Q: The target is the NTR domain-containing protein of Pleurodeles waltl: MDAKIRLWLLVALMSISAYPYTDCCSCIHYHAQMAFCDSDVAVRARFLGATVTDKYSEFTGKYSVITYEIETLQVLKGGDTIKNLSFIYTSTAYYCGYHIGQQDYNKDYLITGPMRNGRVEVIRCSYIVAWSTLTEAQIEGVERAYSCHCRICFQWDCYGESRNYCILDGTNPWDIHPDAEEIGTELYDQMCEHNVNGECTWQPVYA

The starting minibinder is: MTQEDLYEDIEKADVYPNPEGFENLLKILKKYKDNLTIEESLNVVLRYMKKKRLGFSKPMKEEILKAIS

Backbone model:
Amino acid sequence: MDAKIRLWLLVALMSISAYPYTDCCSCIHYHAQMAFCDSDVAVRARFLGATVTDKYSEFTGKYSVITYEIETLQVLKGGDTIKNLSFIYTSTAYYCGYHIGQQDYNKDYLITGPMRNGRVEVIRCSYIVAWSTLTEAQIEGVERAYSCHCRICFQWDCYGESRNYCILDGTNPWDIHPDAEEIGTELYDQMCEHNVNGECTWQPVYA
Amino acid sequence: MTQEDLYEDIEKADVYPNPEGFENLLKILKKYKDNLTIEESLNVVLRYMKKKRLGFSKPMKEEILKAIS
């Protein structure tokens, strides 16, 4: 068999590889402070609509980008440049897209995510929650109290001096079901912040 | 080549959950497979995943394991 033919067969096989067949992403469960501090953008907003744009990739074939129109009600992080943020984006490639139905458009959401190339991009694992589900402490946290001076880490990703971080109990997401257990509700009312000795500890919000 | 070198390469490449971003992640992981253990490479991926809110489907996990094995 000619080497050129064998190369073309390998390229063809790679090009026609099927899309992943699994139905969901494995996600890490986050504390609100982790989500707030690790994101470039945090807003309180409502969804107004969705536009689906078809795309093609040589690696995965057909997929979509969903553009969600939002009404930003409050900017929590990201500065004045996003005060009129009107769109967030998600890719459906590899079944990790963020999905929300019209029945939920009449609710306020906390939306967090990275900014890339002037766009806020989100995925299924993004910390996007109905505002009504936040505790008073979490609201105070995202509005004022979360300073982001301290790192929150899981046991498997903690590094450096222990005084610089708080440990969050959690399972390795590689080994968990997509609907893995949430963190304990007692942590919802705590933040990771410096104590009087400059050490990062879990503390009540408003302490 | 260290875990921090791997993390820096992944972060500089700005890999995201789109097809091109994932293929770039796989290429970077393969570069380090002879220098890091499987566990070390997975820990870096998980740290990046946490920071960027990334998730991986089962086929993506299988490709990652192939890249670092």

A: Every structure and binding effect described here is computed, not measured.

Q: Binder Glu23 rests on target Phe59, and Arg47 grazes target Asp157 and Tyr159. Lys50 lies against target Ile28, Tyr30, Met34 and Phe154 and salt-bridges Asp157. True or false: p.Glu23Val/p.Arg47Glu/p.Lys50His is predicted to bind less tightly than the starting design.

A: True. No reliable pose emerges. Histidine may lack lysine's reach and charge, but the three edits cannot be separated.

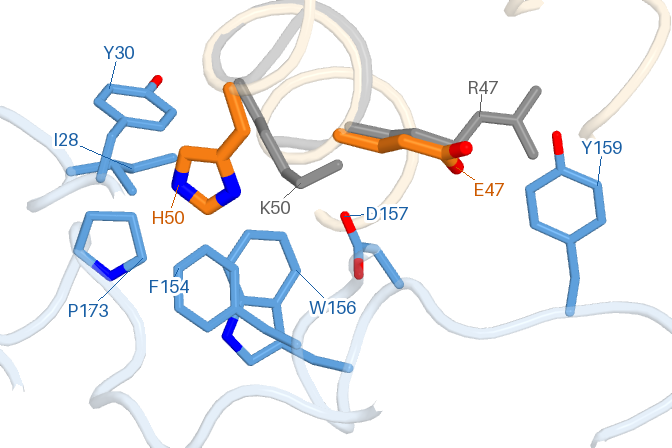
Edits p.Lys50His/p.Arg47Glu, overlaid on the earlier pose near target Tyr30 and Asp157, with old side chains gray, new ones orange and target residues blue. In every panel, a dashed line is a polar contact in that particular model; the text counts only contacts that most of the models share.

Q: Binder Ser57 brushes target Cys24, Cys25, Tyr94 and Cys96. Weaker or stronger with p.Ser57Arg?

A: Predicted weaker, with no dependable pose. Arginine may be too bulky here.

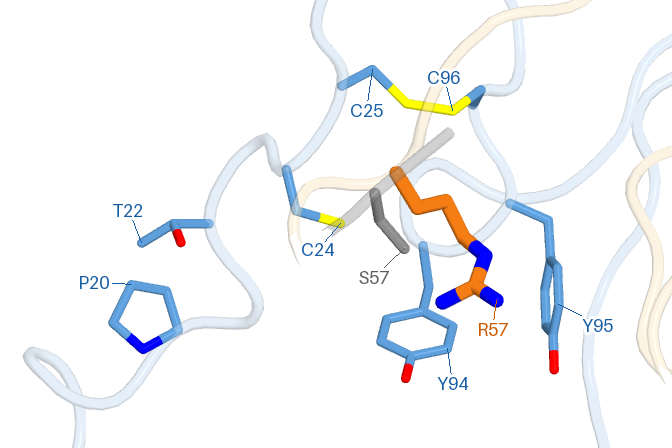
Edit p.Ser57Arg near target Cys24, Cys25 and Tyr94.

Q: Binder Tyr16 leans on target Pro114. Is p.Tyr16Leu an improvement?

A: No, a predicted step backward. The pose is uncertain, so any benefit of an aromatic ring against proline remains conjecture.

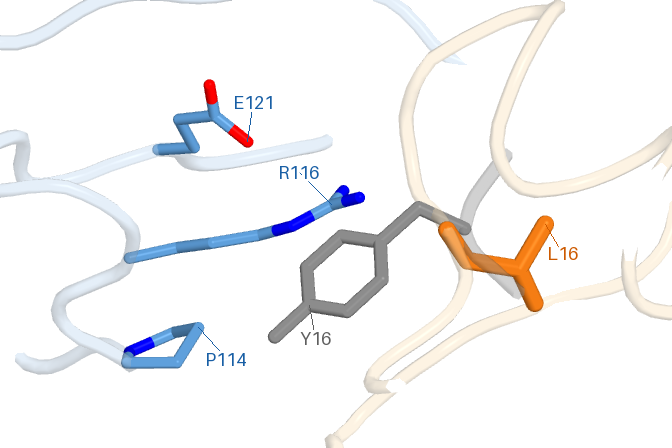
Edit p.Tyr16Leu near target Pro114 and Arg116.

Q: Binder Glu23 touches target Phe59, Met60 touches target Tyr94, and Lys61 hydrogen-bonds to target Ser26 and the Trp174 backbone. What happens to affinity with p.Glu23Tyr/p.Met60Trp/p.Lys61Met?

A: Predicted affinity falls. Methionine cannot make lysine's side-chain hydrogen bonds, but without a trustworthy pose the cause stays open.

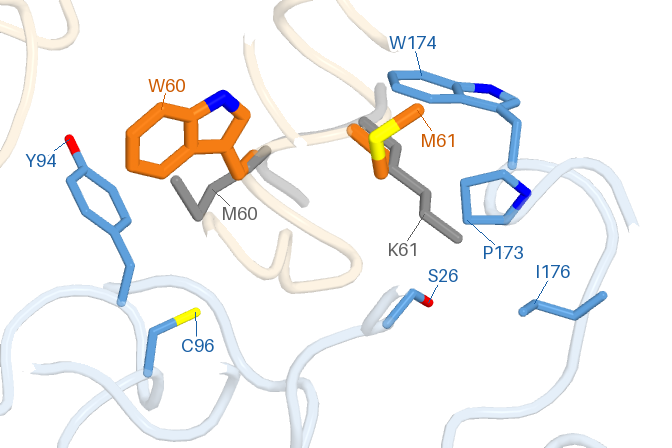
Edits p.Lys61Met/p.Met60Trp, overlaid on the earlier pose near target Ser26, Tyr94 and Trp174.

Q: Binder Glu20 skims target Phe59, and Met60 sits on target Tyr94. Which binds more tightly, p.Glu20Ala/p.Met60Leu or the running best?

A: The running best, still the starting design, is predicted to. The variant has no convincing pose; perhaps branched leucine fits Tyr94 less well than flexible methionine.

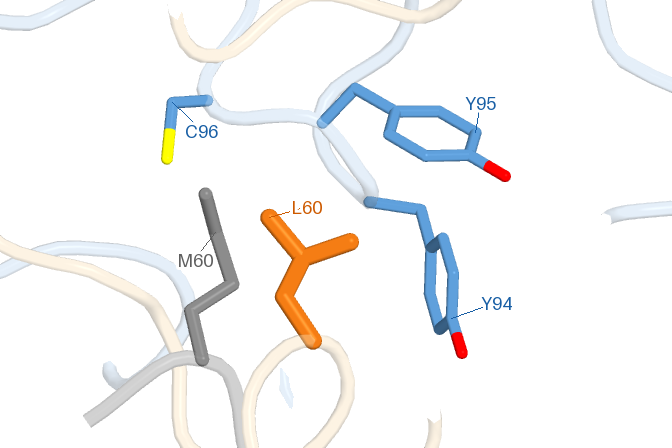
Edit p.Met60Leu near target Tyr94 and Tyr95.

Q: Binder loop residue Asn18 grazes target Ser91 and Arg116. In the third helix, Leu42 touches target Trp174, and Leu46 target Trp156 and Pro173. Would p.Asn18Asp/p.Leu42Lys/p.Leu46Ala make a poorer binder?

A: No, a better one in the prediction, and it becomes the running best. Asp18 salt-bridges target Arg116, Lys42 adds a backbone hydrogen bond with target Trp174, and Ala46 keeps leucine's partners. Charge pairing and a closer-seated helix may both contribute.

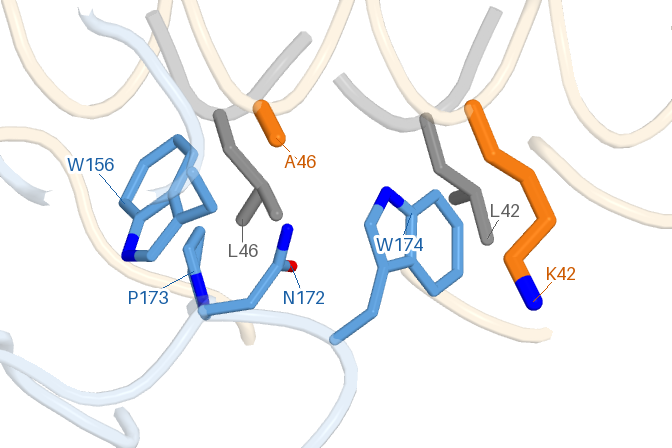
Edits p.Leu46Ala/p.Leu42Lys near target Trp156, Pro173 and Trp174.

Q: Binder Gly55, in a loop, lightly touches target Cys25, Ser26, Cys96, Ile123 and Cys125. True or false: p.Gly55Ala binds less tightly than the running best.

A: True, as modelled. Alanine presses against target Cys25 and Cys125, but the loop may need glycine's smallness or backbone freedom.

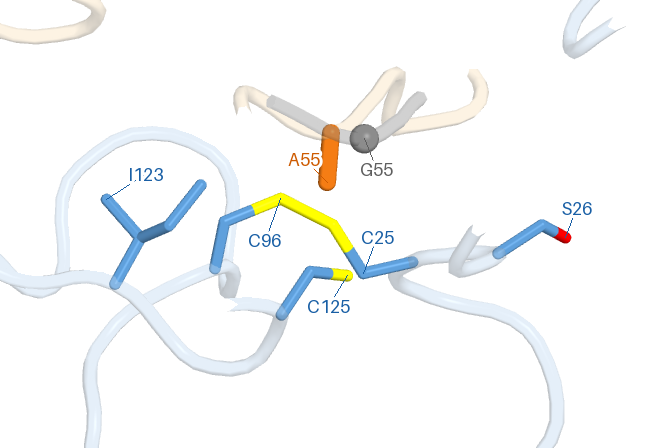
Edit p.Gly55Ala near target Cys25 and Cys125.

Q: Binder Pro19 nestles against target Ser57, Tyr63 and Ala93, Leu54 against target Ile123, and Met60 against target Tyr94. Weaker or stronger with p.Pro19Ser/p.Leu54Val/p.Met60Tyr?

A: Predicted much weaker. Ser19 trades its packing for a hydrogen bond to target Ser57, Val54 hardly reaches target Ile123, and binder Phe56 loses its backbone bond to target Ser26. Tyr60 gains contacts, including target Phe59 and Thr60, which apparently cannot compensate.

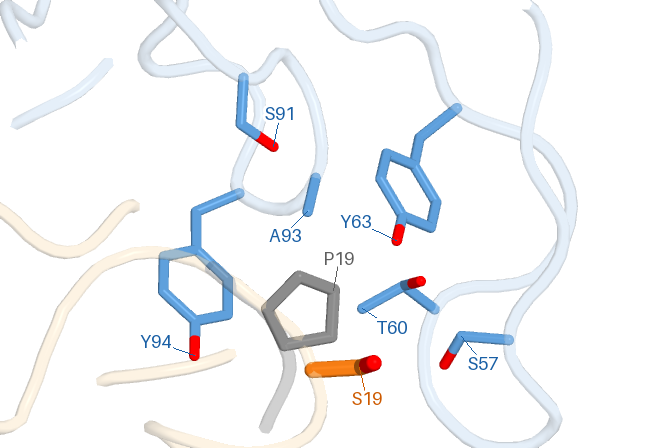
Edit p.Pro19Ser near target Ser57, Tyr63 and Ala93.

Q: Binder Asp18 pairs with target Arg116, Phe56 covers target Pro173 and Trp174, and Ser57 now hydrogen-bonds to the target's Tyr94 backbone. Is p.Asp18Ser/p.Phe56Gln/p.Ser57Gly an improvement?

A: No, predicted binding slips. The salt bridge and the Tyr94 bond vanish, and Gln56 loses target Pro173 while keeping the backbone bond to Ser26. Any of these losses could matter.

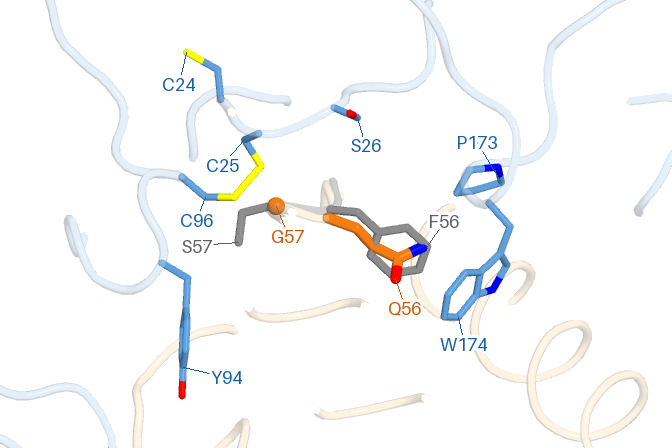
Edits p.Phe56Gln/p.Ser57Gly near target Ser26, Tyr94 and Pro173.

Q: Binder Val45 touches target Trp174, while Glu63, in the fourth helix, has no lasting partner. What happens to affinity with p.Val45Ile/p.Glu63Lys?

A: Predicted affinity rises, and both edits are carried forward. Ile45 offers target Trp174 more nonpolar surface, and Lys63 hydrogen-bonds to target Tyr94. Either could be responsible.

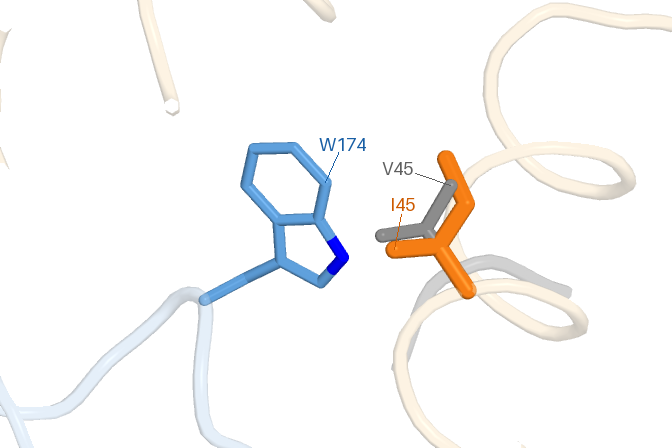
Edit p.Val45Ile beside target Trp174.

Q: Binder Arg53 lies on target Tyr30 and hydrogen-bonds to Ser39 and the Asp38 backbone. Gly55 skims target Cys25, and Pro59 touches target Tyr95. Which binds more tightly, p.Arg53Leu/p.Gly55Pro/p.Pro59Leu or the running best?

A: The running best, by a wide predicted margin. Leu53 keeps only target Tyr30, Pro55 meets target Cys25 and Ile123, and Leu59 moves to target Tyr94. Lost hydrogen bonds and a stiffened loop are plausible causes.

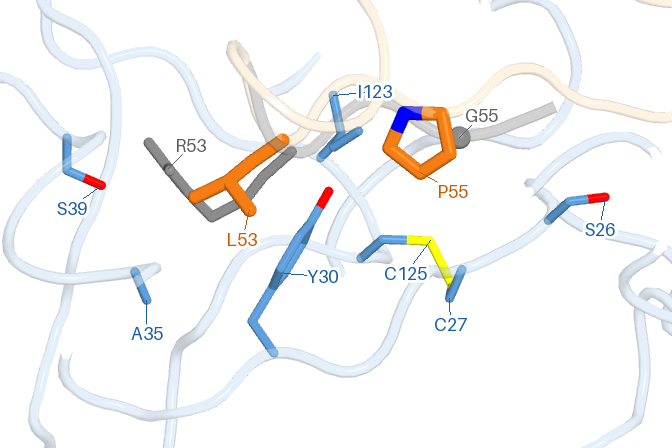
Edits p.Arg53Leu/p.Gly55Pro near target Tyr30, Ser39 and Ile123.

Q: Binder Ala46 sits against target Trp156 and Pro173. Would p.Ala46Thr make a poorer binder?

A: Yes, a far poorer one by prediction. Threonine keeps both contacts and adds a hydrogen bond to target Trp174. However, binder Lys42 loses its own bond there, and Lys50 stops packing against target Ile28 and Asp157. A branched side chain probably unseats the helix.

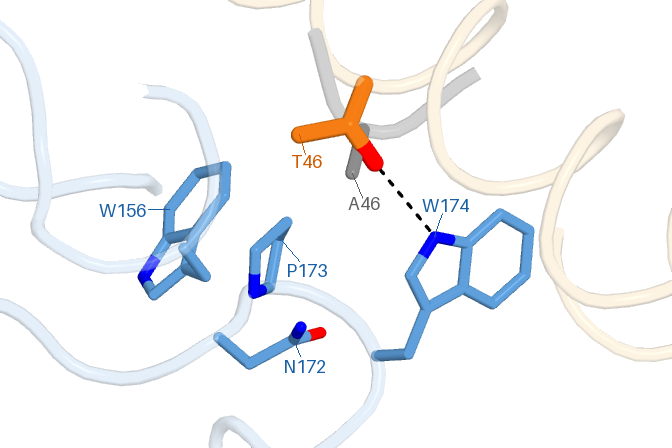
Edit p.Ala46Thr near target Trp156, Pro173 and Trp174.

Q: Binder Arg53 contacts target Tyr30, Asp38 and Ser39. True or false: p.Arg53Gln binds less tightly than the running best.

A: False; it is predicted to bind more tightly and becomes the running best. Gln53 fits against target Tyr30, Ser126 and Tyr127 and hydrogen-bonds to Ser39, Thr112 and the Tyr127 backbone. Its amide, both donor and acceptor, seems to suit this polar pocket, although binder Asp14 loses its salt bridge to target Arg116.

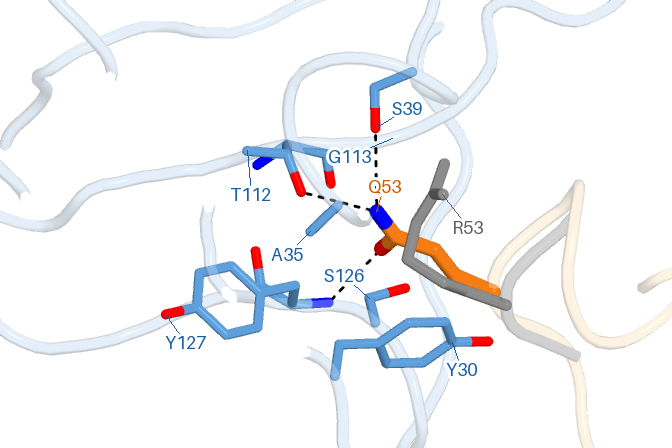
Edit p.Arg53Gln near target Ser39, Thr112 and Tyr127.

Q: Binder Tyr16 now only brushes the target around Arg116 and Ile123, Pro17 rests on both, and Leu65 touches target Trp174. Is p.Tyr16Ile/p.Pro17Ala/p.Leu65Tyr an improvement?

A: No, a predicted setback. Ile16 reaches target Arg116, but Ala17 retains only glancing contacts, Tyr65 has no stable partner, and binder Asp18 loses its salt bridge. Two separate patches appear to loosen.

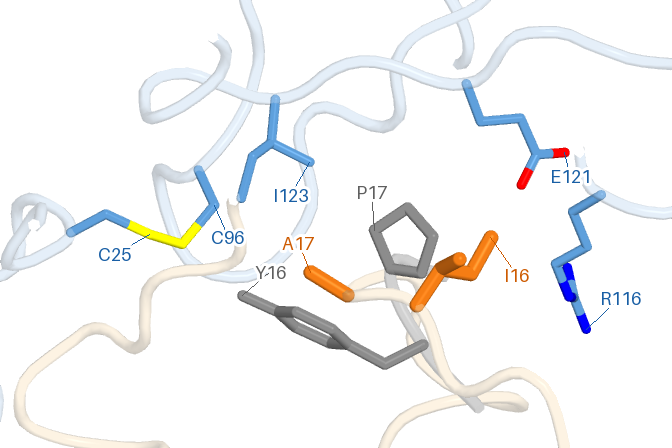
Edits p.Pro17Ala/p.Tyr16Ile near target Arg116 and Ile123.

Q: Binder Phe22 touches target Tyr94, Lys50 bonds to target Tyr30, Ile152 and Asp157, and Gln53 fills the pocket by target Ser39. What happens to affinity with p.Phe22Glu/p.Lys50His/p.Gln53Asn?

A: Predicted affinity falls sharply. Glu22 disengages, His50 only touches target Ile28 and Tyr30, and Asn53 loses glutamine's hydrogen bonds. The shorter side chains probably cannot reach their partners, though no single edit can be blamed.

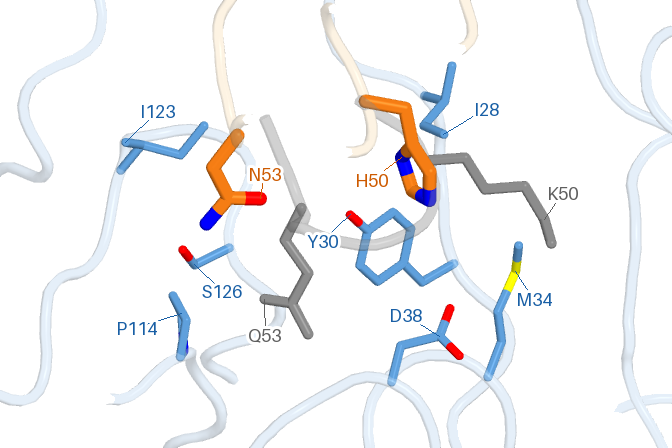
Edits p.Lys50His/p.Gln53Asn near target Ile28, Tyr30 and Ser126.

Q: Binder Asp14 makes a backbone hydrogen bond with target Arg116, Glu23 touches target Phe59, and Lys63 bonds to target Tyr94. Which binds more tightly, p.Asp14Gln/p.Glu23Trp/p.Lys63Val or the running best?

A: Neither; they look equivalent in the prediction, so the running best stays. Gln14 keeps the backbone bond. Trp23 and Val63 meet the target's hydrophobic N-terminal stretch, including Leu9 and Ile16 respectively. The lost Tyr94 bond and binder Phe56's lost contacts with target Pro173 and Trp174 may offset this.

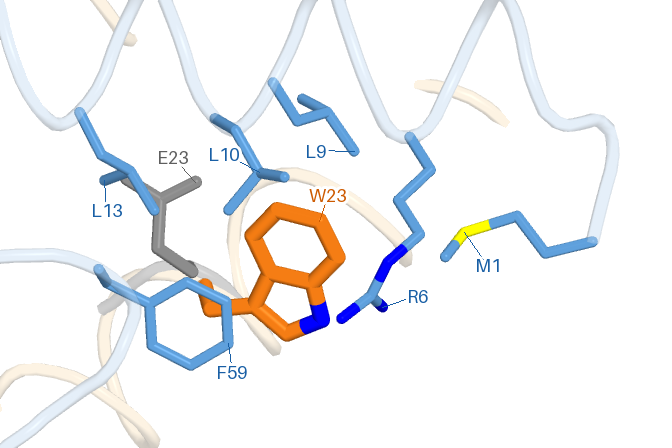
Edit p.Glu23Trp near target Leu9, Leu13 and Phe59, with the old binder overlaid on the new pose.

Q: Which design is best overall?

A: The one carrying p.Asn18Asp/p.Leu42Lys/p.Val45Ile/p.Leu46Ala/p.Arg53Gln/p.Glu63Lys, which has a confidently modelled interface and is predicted to bind far better than the start: MTQEDLYEDIEKADVYPDPEGFENLLKILKKYKDNLTIEESKNVIARYMKKKQLGFSKPMKEKILKAIS

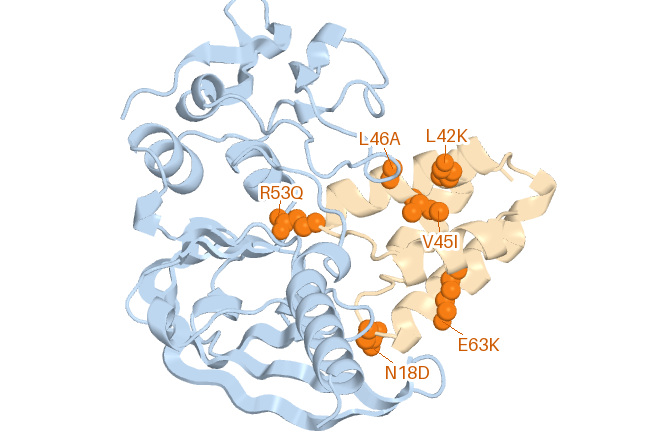
The final complex, with the target pale blue, the binder pale orange and side chains that differ from the start as orange spheres.

Q: What does this target want from a binder?

A: The clearest predicted preferences come from single edits: glutamine at binder position 53 for the pocket formed by target Ser39, Thr112 and Tyr127, small alanine at 46 against target Trp156 and Pro173, and glycine at 55.

Combined edits give less certain guidance. The predictions favor a long, positive Lys50 reaching target Asp157, an acidic Asp18 facing target Arg116, and compact prolines at 17 and 19. Target Trp174 is best surrounded by nonpolar surface from binder Lys42, Ile45, Phe56 and Leu65. Target Tyr94 takes packing from binder Phe22 and Met60 and hydrogen bonds from Ser57 and Lys63.

The predictions disfavor threonine at binder position 46, alanine at 55, arginine at 57 and leucine at 16, and probably also side chains too short for their polar partners at 50 and 53. An added contact is a poor bargain when it displaces its neighbors.